Binder substitutions against a PTS EIIA type-4 domain-containing protein

The target is a PTS EIIA type-4 domain-containing protein from Gammaproteobacteria.

Target sequence: MSVGLVIVTHGETGATLIGEAEFILGEKLEAVQFVAFEHSEGHQKEIFRIHESIESAQTGDGVLVLTDLMGASPSNRVAVLLEHFDAVMVTGVNLAMLLCVWANRDMPLGQLTRKAAECGRRSVKIFQE

Starting binder sequence: MTRAERVEALFKELNPINDKMRVLEERAERDGGFSDADRARHEELRKQSNEVTFKLWVIAANA

Folding the sequences together gives this model.
Amino acid sequence: MSVGLVIVTHGETGATLIGEAEFILGEKLEAVQFVAFEHSEGHQKEIFRIHESIESAQTGDGVLVLTDLMGASPSNRVAVLLEHFDAVMVTGVNLAMLLCVWANRDMPLGQLTRKAAECGRRSVKIFQE
Amino acid sequence: MTRAERVEALFKELNPINDKMRVLEERAERDGGFSDADRARHEELRKQSNEVTFKLWVIAANA
Repeated sequence: MSVGLVIVTHGETGATLIGEAEFILGEKLEAVQFVAFEHSEGHQKEIFRIHESIESAQTGDGVLVLTDLMGASPSNRVAVLLEHFDAVMVTGVNLAMLLCVWANRDMPLGQLTRKAAECGRRSVKIFQE
Repeated sequence: MTRAERVEALFKELNPINDKMRVLEERAERDGGFSDADRARHEELRKQSNEVTFKLWVIAANA
């Protein structure tokens, strides 16, 4: 079994990223959990959903949480959850990061976390004349 | 090979290139910049990395 994956984004961005990754790969991303961070929900309800998603993603090999943005309020509470569980968060999810993480999913959590951040950053290029 | 297998193979090719780039970048940070030799090597690795990621784009475009 490999590291558990949780995608947390504002709105449906994460579901769209998962769908596009599945389309490109021609296979389902098995056991990936998605949480839409809803704008109208209370802070407590969103933390509960993230908590449940981390628990559902548990494999015994840790959980990698990929998010779009880090805000002071939701991210702080997620940080408490991460400390309590064997989980690490990477922000700024993009399609390349997701494909990279999936391709390298057998790496231990620490290595996978660094790979995710590296792939995400290196995928951003400035093309300039 | 399936598209999933091809994508996995590309990241396996990309991983050592990115690892080597990271080593040079960390050295440059400690030293206050790249040496001339390290800058040249880093540019060669960046070119190799771009060639591999272009193949990834091709797979995605033909999916």

All structures and binding effects here are computed predictions, not experimental measurements.

Design 1. What does R3->A/N15->F, in the binder's first helix, do to the starting design?

Prediction: It ranks far worse, so the start remains the working design. Binder R3 originally hydrogen-bonds to the backbone of target F23 and I24, and binder N15 to target N104. Neither new side chain can make those bonds. The variant cannot be placed reliably on the target, and either substitution could be responsible.

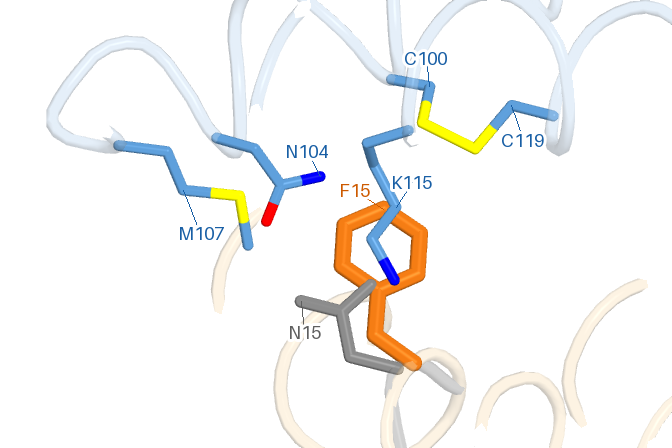
N15->F overlaid on the earlier pose, with the old side chain gray, the new one orange and target residues, including N104 and K115, blue. Each close-up shows one of several predicted models, with close polar atoms joined by dashes; a bond that most other predictions lack is treated as absent in the text.

Design 2. How does A4->Y/N50->E, one substitution in each binder helix, fare?

Prediction: This is expected to be a weaker binder. Y4 keeps alanine's contacts with target L25 and E27, reaches target W102 and hydrogen-bonds to target R105. E50 turns a hydrogen bond with target K125 into a salt bridge. These apparent gains do not explain the decline.

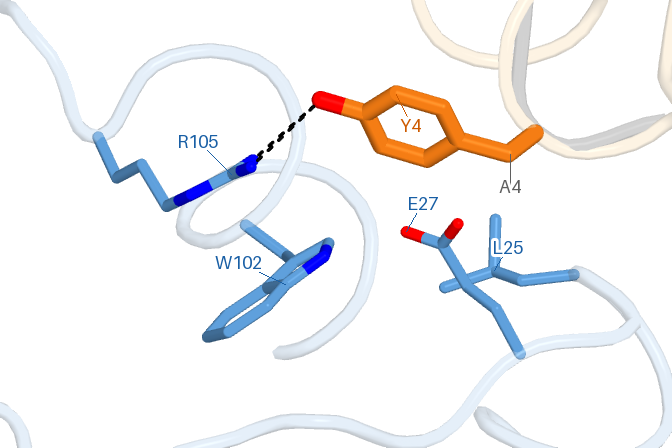
A4->Y beside target L25, E27, W102 and R105.

Design 3. What about A4->L/N18->E, both in the first helix?

Prediction: The ranking is about the same, and the working design stays. L4 touches the same residues as alanine. E18 forms a salt bridge with target K115 but sits near the like-charged target E118. Binder D19 loses its bridge to K115, while binder E8 gains one to target R105, so gains and losses may cancel.

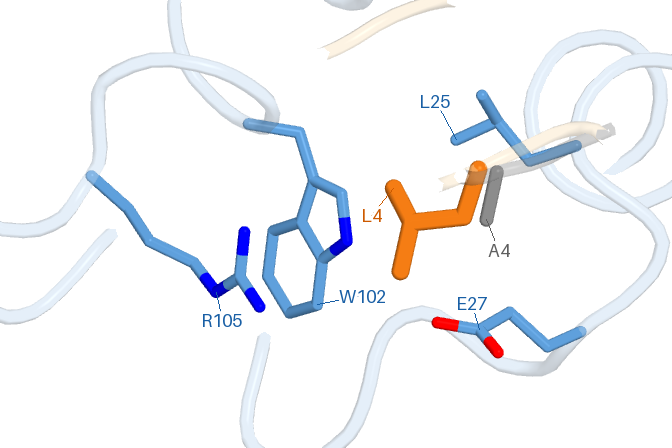
A4->L beside target L25, E27, W102 and R105.

Design 4. What follows from R3->I/V7->M, early in the first helix?

Prediction: A much weaker binder is expected. Both original residues rest against target L25. The replacements are hydrophobic, but isoleucine cannot reproduce arginine's hydrogen bonds to the target backbone. That is only a possible cause, since the variant's position is uncertain.

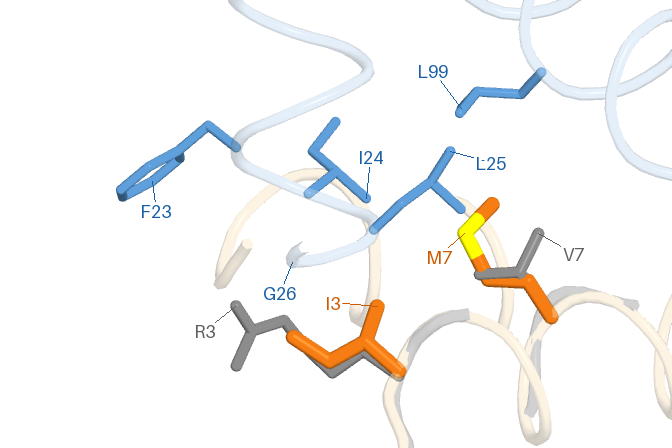
R3->I/V7->M overlaid on the earlier pose, near target F23, I24, L25 and L99.

Design 5. How does the binder respond to R3->G/E25->K, at opposite ends of its first helix?

Prediction: It ranks far worse, with no dependable model of the complex. Glycine removes the R3 side chain and tends to destabilize helices. Binder E25 originally forms a salt bridge with target R122, which lysine would be likely to repel. Both substitutions may contribute.

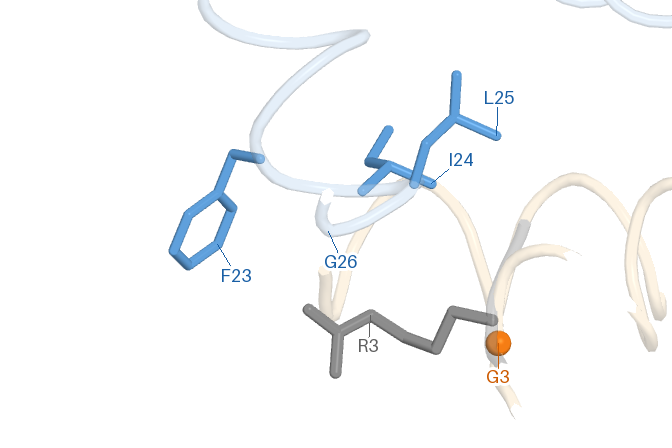
R3->G overlaid on the earlier pose, near target F23, I24 and L25.

Design 6. What happens with V7->L/E25->A?

Prediction: This is expected to be a much weaker binder, and its placement is unresolved. Leucine adds bulk where binder V7 meets target L25, and alanine removes the charge that pairs with target R122. The two effects cannot be separated here.

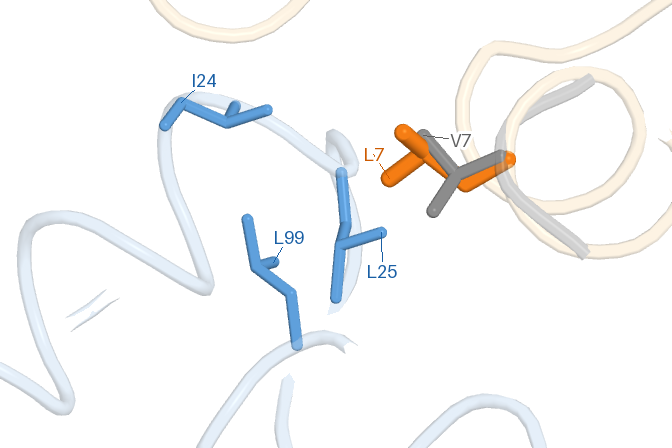
V7->L overlaid on the earlier pose, near target I24, L25 and L99.

Design 7. What does E25->N do alone?

Prediction: The design ranks far worse and finds no reliable binding arrangement. Asparagine is polar, but shorter than glutamate and uncharged. This single substitution suggests that the salt bridge to target R122 matters, consistent with designs 5 and 6.

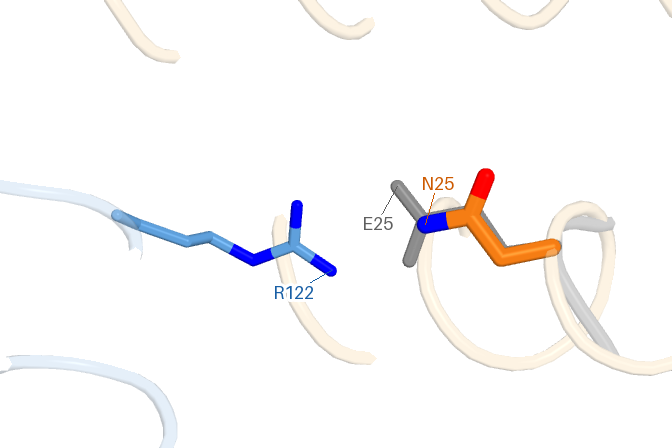
E25->N overlaid on the earlier pose, near target R122.

Design 8. And R3->W alone?

Prediction: Much weaker binding is expected, and the new contacts cannot be trusted. Tryptophan is large but lacks arginine's flexible reach and multiple hydrogen-bond donors. Size alone apparently does not satisfy the backbone of target F23 and I24.

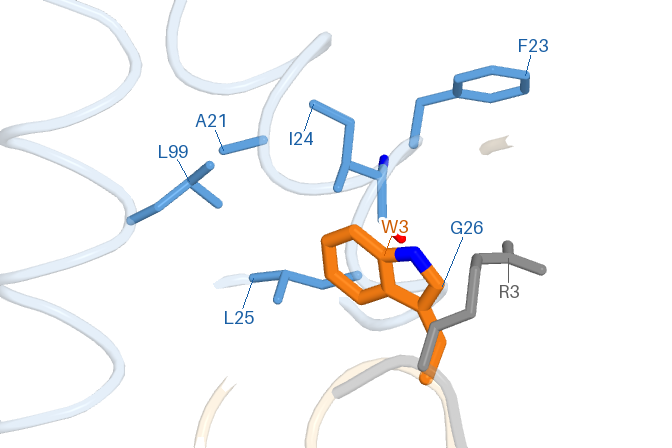
R3->W overlaid on the earlier pose, near target F23, I24, L25 and G26.

Design 9. What is the effect of F11->M in the first helix?

Prediction: It ranks far worse. Binder F11 sits against a largely nonpolar patch of target L99, C100, A103 and C119. A flexible methionine may fill it less well than a rigid ring, although the modelled complex is too uncertain to show this.

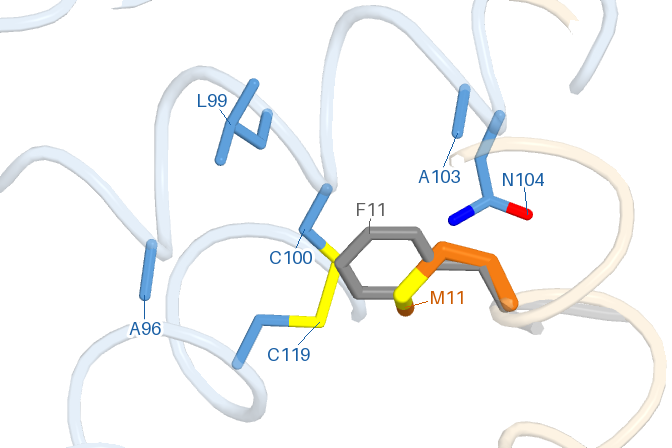
F11->M overlaid on the earlier pose, near target L99, C100, A103 and C119.

Design 10. How does R3->V/A63->M compare with the working design?

Prediction: It is expected to be a much weaker binder, with no well-defined position on the target. Binder A63, at the chain's end, touches target F23 and I24, whose backbone also receives the R3 hydrogen bonds. Valine cannot supply those bonds, which could suffice to explain the loss. Methionine's own effect is unknown.

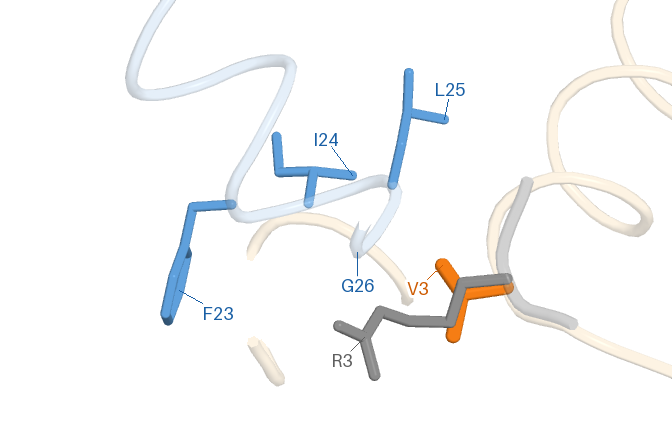
R3->V beside target F23, I24, L25 and G26.

Design 11. What comes of N15->Y?

Prediction: The ranking is far worse, and the binding geometry is uncertain. Binder N15 hydrogen-bonds to target N104 and lies against target K115. An aromatic ring may be too bulky for this polar site, which would also fit the phenylalanine in design 1.

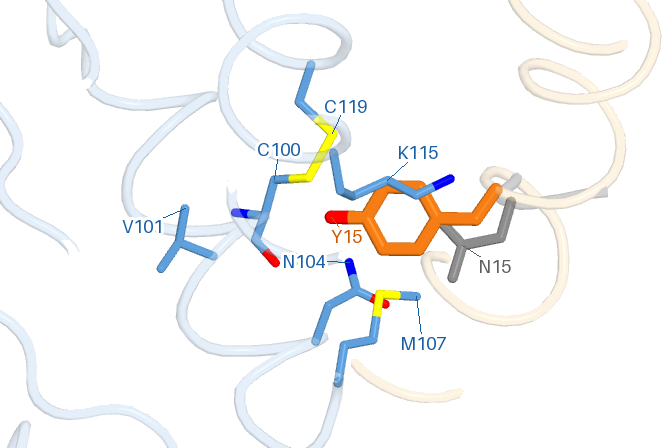
N15->Y overlaid on the earlier pose, near target N104, M107 and K115.

Design 12. Where does F11->A/A63->D rank?

Prediction: It ranks far worse, without a trustworthy fit to the target. Alanine removes the ring that covers the patch around target L99, while aspartate brings charge toward the nonpolar target F23 and I24. Either could be costly.

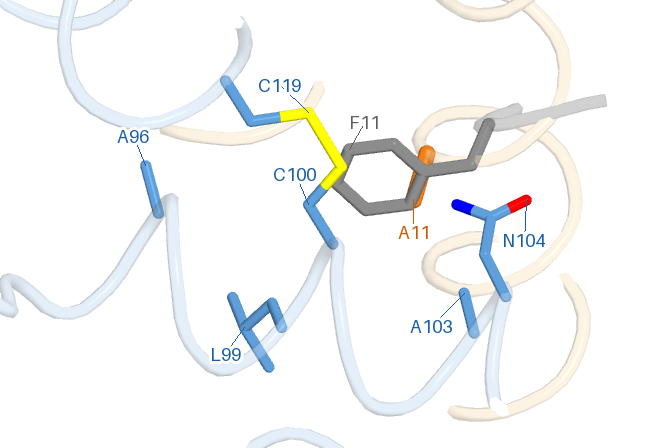
F11->A beside target L99, C100, A103 and C119.

Design 13. What does the charge reversal E8->K do in the first helix?

Prediction: This is expected to be a much stronger binder, and it becomes the working design. Binder E8 only grazes target A103, whereas K8 lies against both A103 and target W102. Binder A4 and V7 also gain contact with W102, though binder R3 loses its packing against target L25. Lysine's long hydrocarbon stem and positive tip probably suit the tryptophan ring better than a carboxylate does.

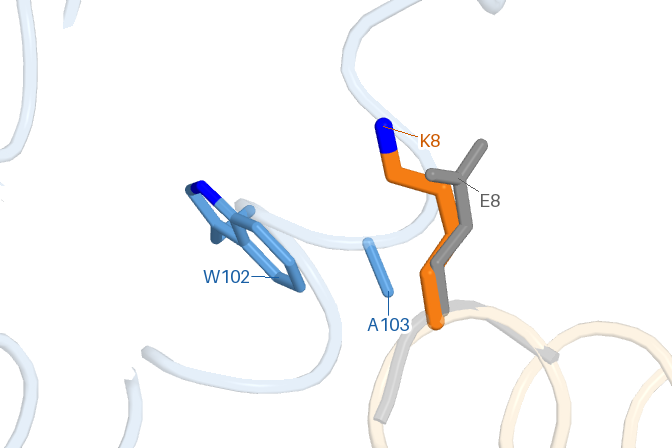
E8->K beside target W102 and A103.

Design 14. With K8 in place, how does F11->M/K12->Q fare?

Prediction: It ranks worse and is not kept. M11 retains contact with target L99, C100 and A103 but loses C119. Binder position 12 trades a salt bridge with target D106 for a hydrogen bond to the target A103 backbone. Either loss may outweigh a new hydrogen bond between binder T53 and target K125.

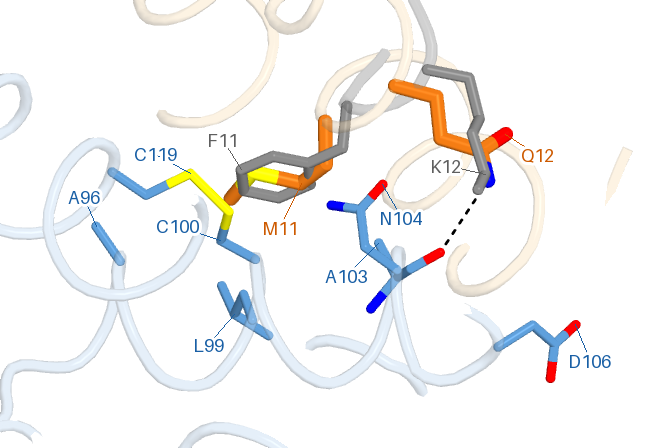
F11->M/K12->Q beside target L99, A103, D106 and C119.

Design 15. What happens with K8->E/R22->Y, both in the first helix?

Prediction: A much weaker binder is expected, so K8 and R22 stay. E8 touches target W102 and pairs with target R105, but no longer packs against target A103. Y22 gives up arginine's salt bridge to target E118 and makes only glancing contact. Binder K12 also loses its bridge to target D106. The reversal at position 8 probably contributes, given design 13, so tyrosine's share is unclear.

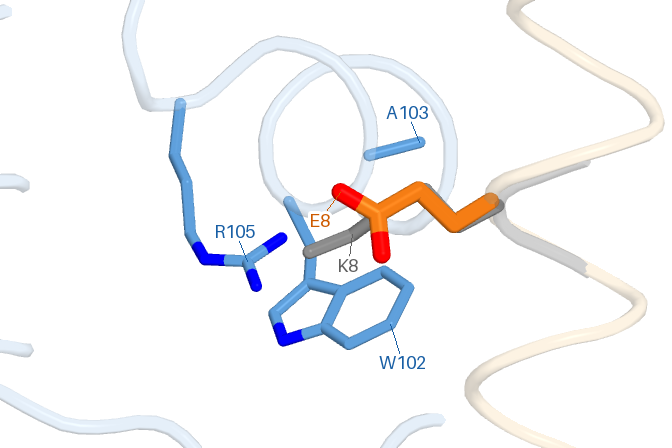
K8->E beside target W102, A103 and R105.

Design 16. What does N50->D/T53->D do in the second helix?

Prediction: It ranks better and becomes the working design. Previously, binder N50 hydrogen-bonds to target K125 and binder T53 hardly reaches it. Now both aspartates, about a helical turn apart, form salt bridges with that lysine. Charge pairing plausibly helps, but E50 also bridges K125 in the weaker design 2, so such a contact guarantees nothing.

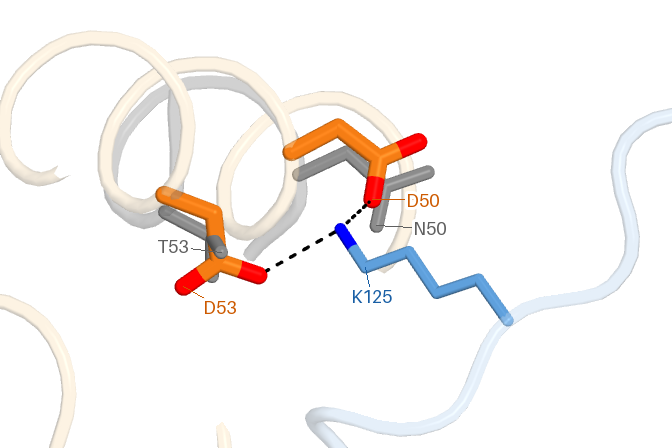
N50->D/T53->D beside target K125.

Design 17. How does A4->M/E25->R affect the binder?

Prediction: The design ranks far worse and is set aside. M4 keeps alanine's contacts, while R25 has no stable partner in place of the bridge to target R122. Binder D53 picks up R122, but binder V7 and K8 lose target W102, and binder K12 loses target D106. Given design 7, the loss of E25 is the likelier cause.

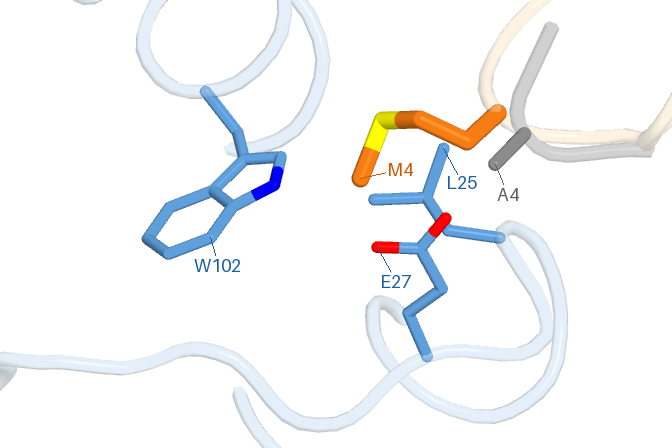
A4->M beside target L25, E27 and W102.

Design 18. What about A63->K at the binder's C-terminus?

Prediction: This is expected to be a weaker binder, so A63 stays. Lysine keeps the contact with target F23, adds target I24 and forms a salt bridge with target E20. Elsewhere, binder K8 loses contact with target A103. The local gains leave the decline unexplained.

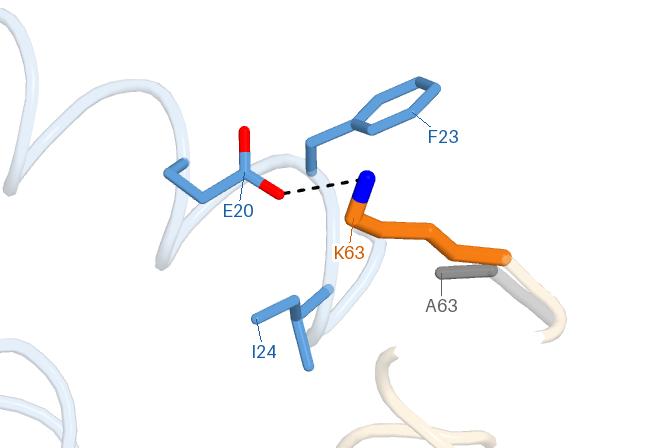
A63->K beside target E20, F23 and I24.

Design 19. What follows from N18->H/R41->A, one substitution in each helix?

Prediction: It ranks better, and both substitutions are carried forward. In the working design, binder N18 lies against target R122, while H18 covers target E118 as well. Binder K12 gains a hydrogen bond to target N104, and binder D19 loses its bridge to target K115. Position 41 makes no lasting target contact before or after. Histidine's broader packing is a plausible reason, but an indirect effect of A41 cannot be excluded.

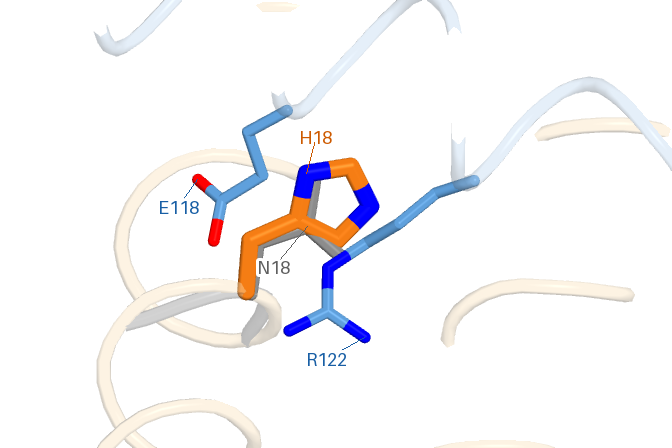
N18->H beside target E118 and R122.

Design 19 is the best overall. It carries E8->K/N18->H/R41->A/N50->D/T53->D, ranks far better than the start and has a confidently predicted interface.

Final binder sequence: MTRAERVKALFKELNPIHDKMRVLEERAERDGGFSDADRAAHEELRKQSDEVDFKLWVIAANA

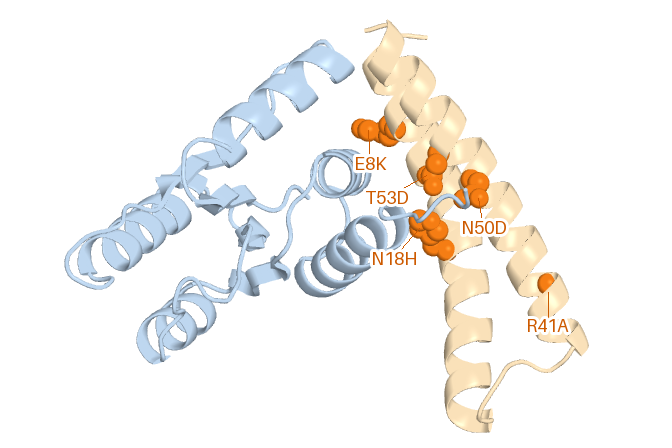
The whole final complex, with the target pale blue, the binder pale orange and side chains that differ from the start as orange spheres.

The predictions favor a binder whose first helix combines nonpolar packing with well-placed polar groups. They prefer arginine at position 3 for the backbone of target F23 and I24, phenylalanine at 11 for target L99, C100, A103 and C119, asparagine at 15 for target N104, and glutamate at 25 for target R122. Lysine at 8, against target W102 and A103, gives the only gain traced to a single substitution.

Paired substitutions give less direct support to aspartates at binder 50 and 53 around target K125, histidine at 18 against target E118 and R122, and positive side chains at 12 and 22 facing target D106 and E118. Small nonpolar residues at binder 4, 7, 60 and 63 complete the packing along target F23 to L25.

The predictions argue against replacing binder R3 or F11, removing the negative charge at 25, or placing an aromatic ring at 15, glutamate at 8 or lysine at 63. No design with a larger residue at 4 or 63 ranks better, even when it adds contacts.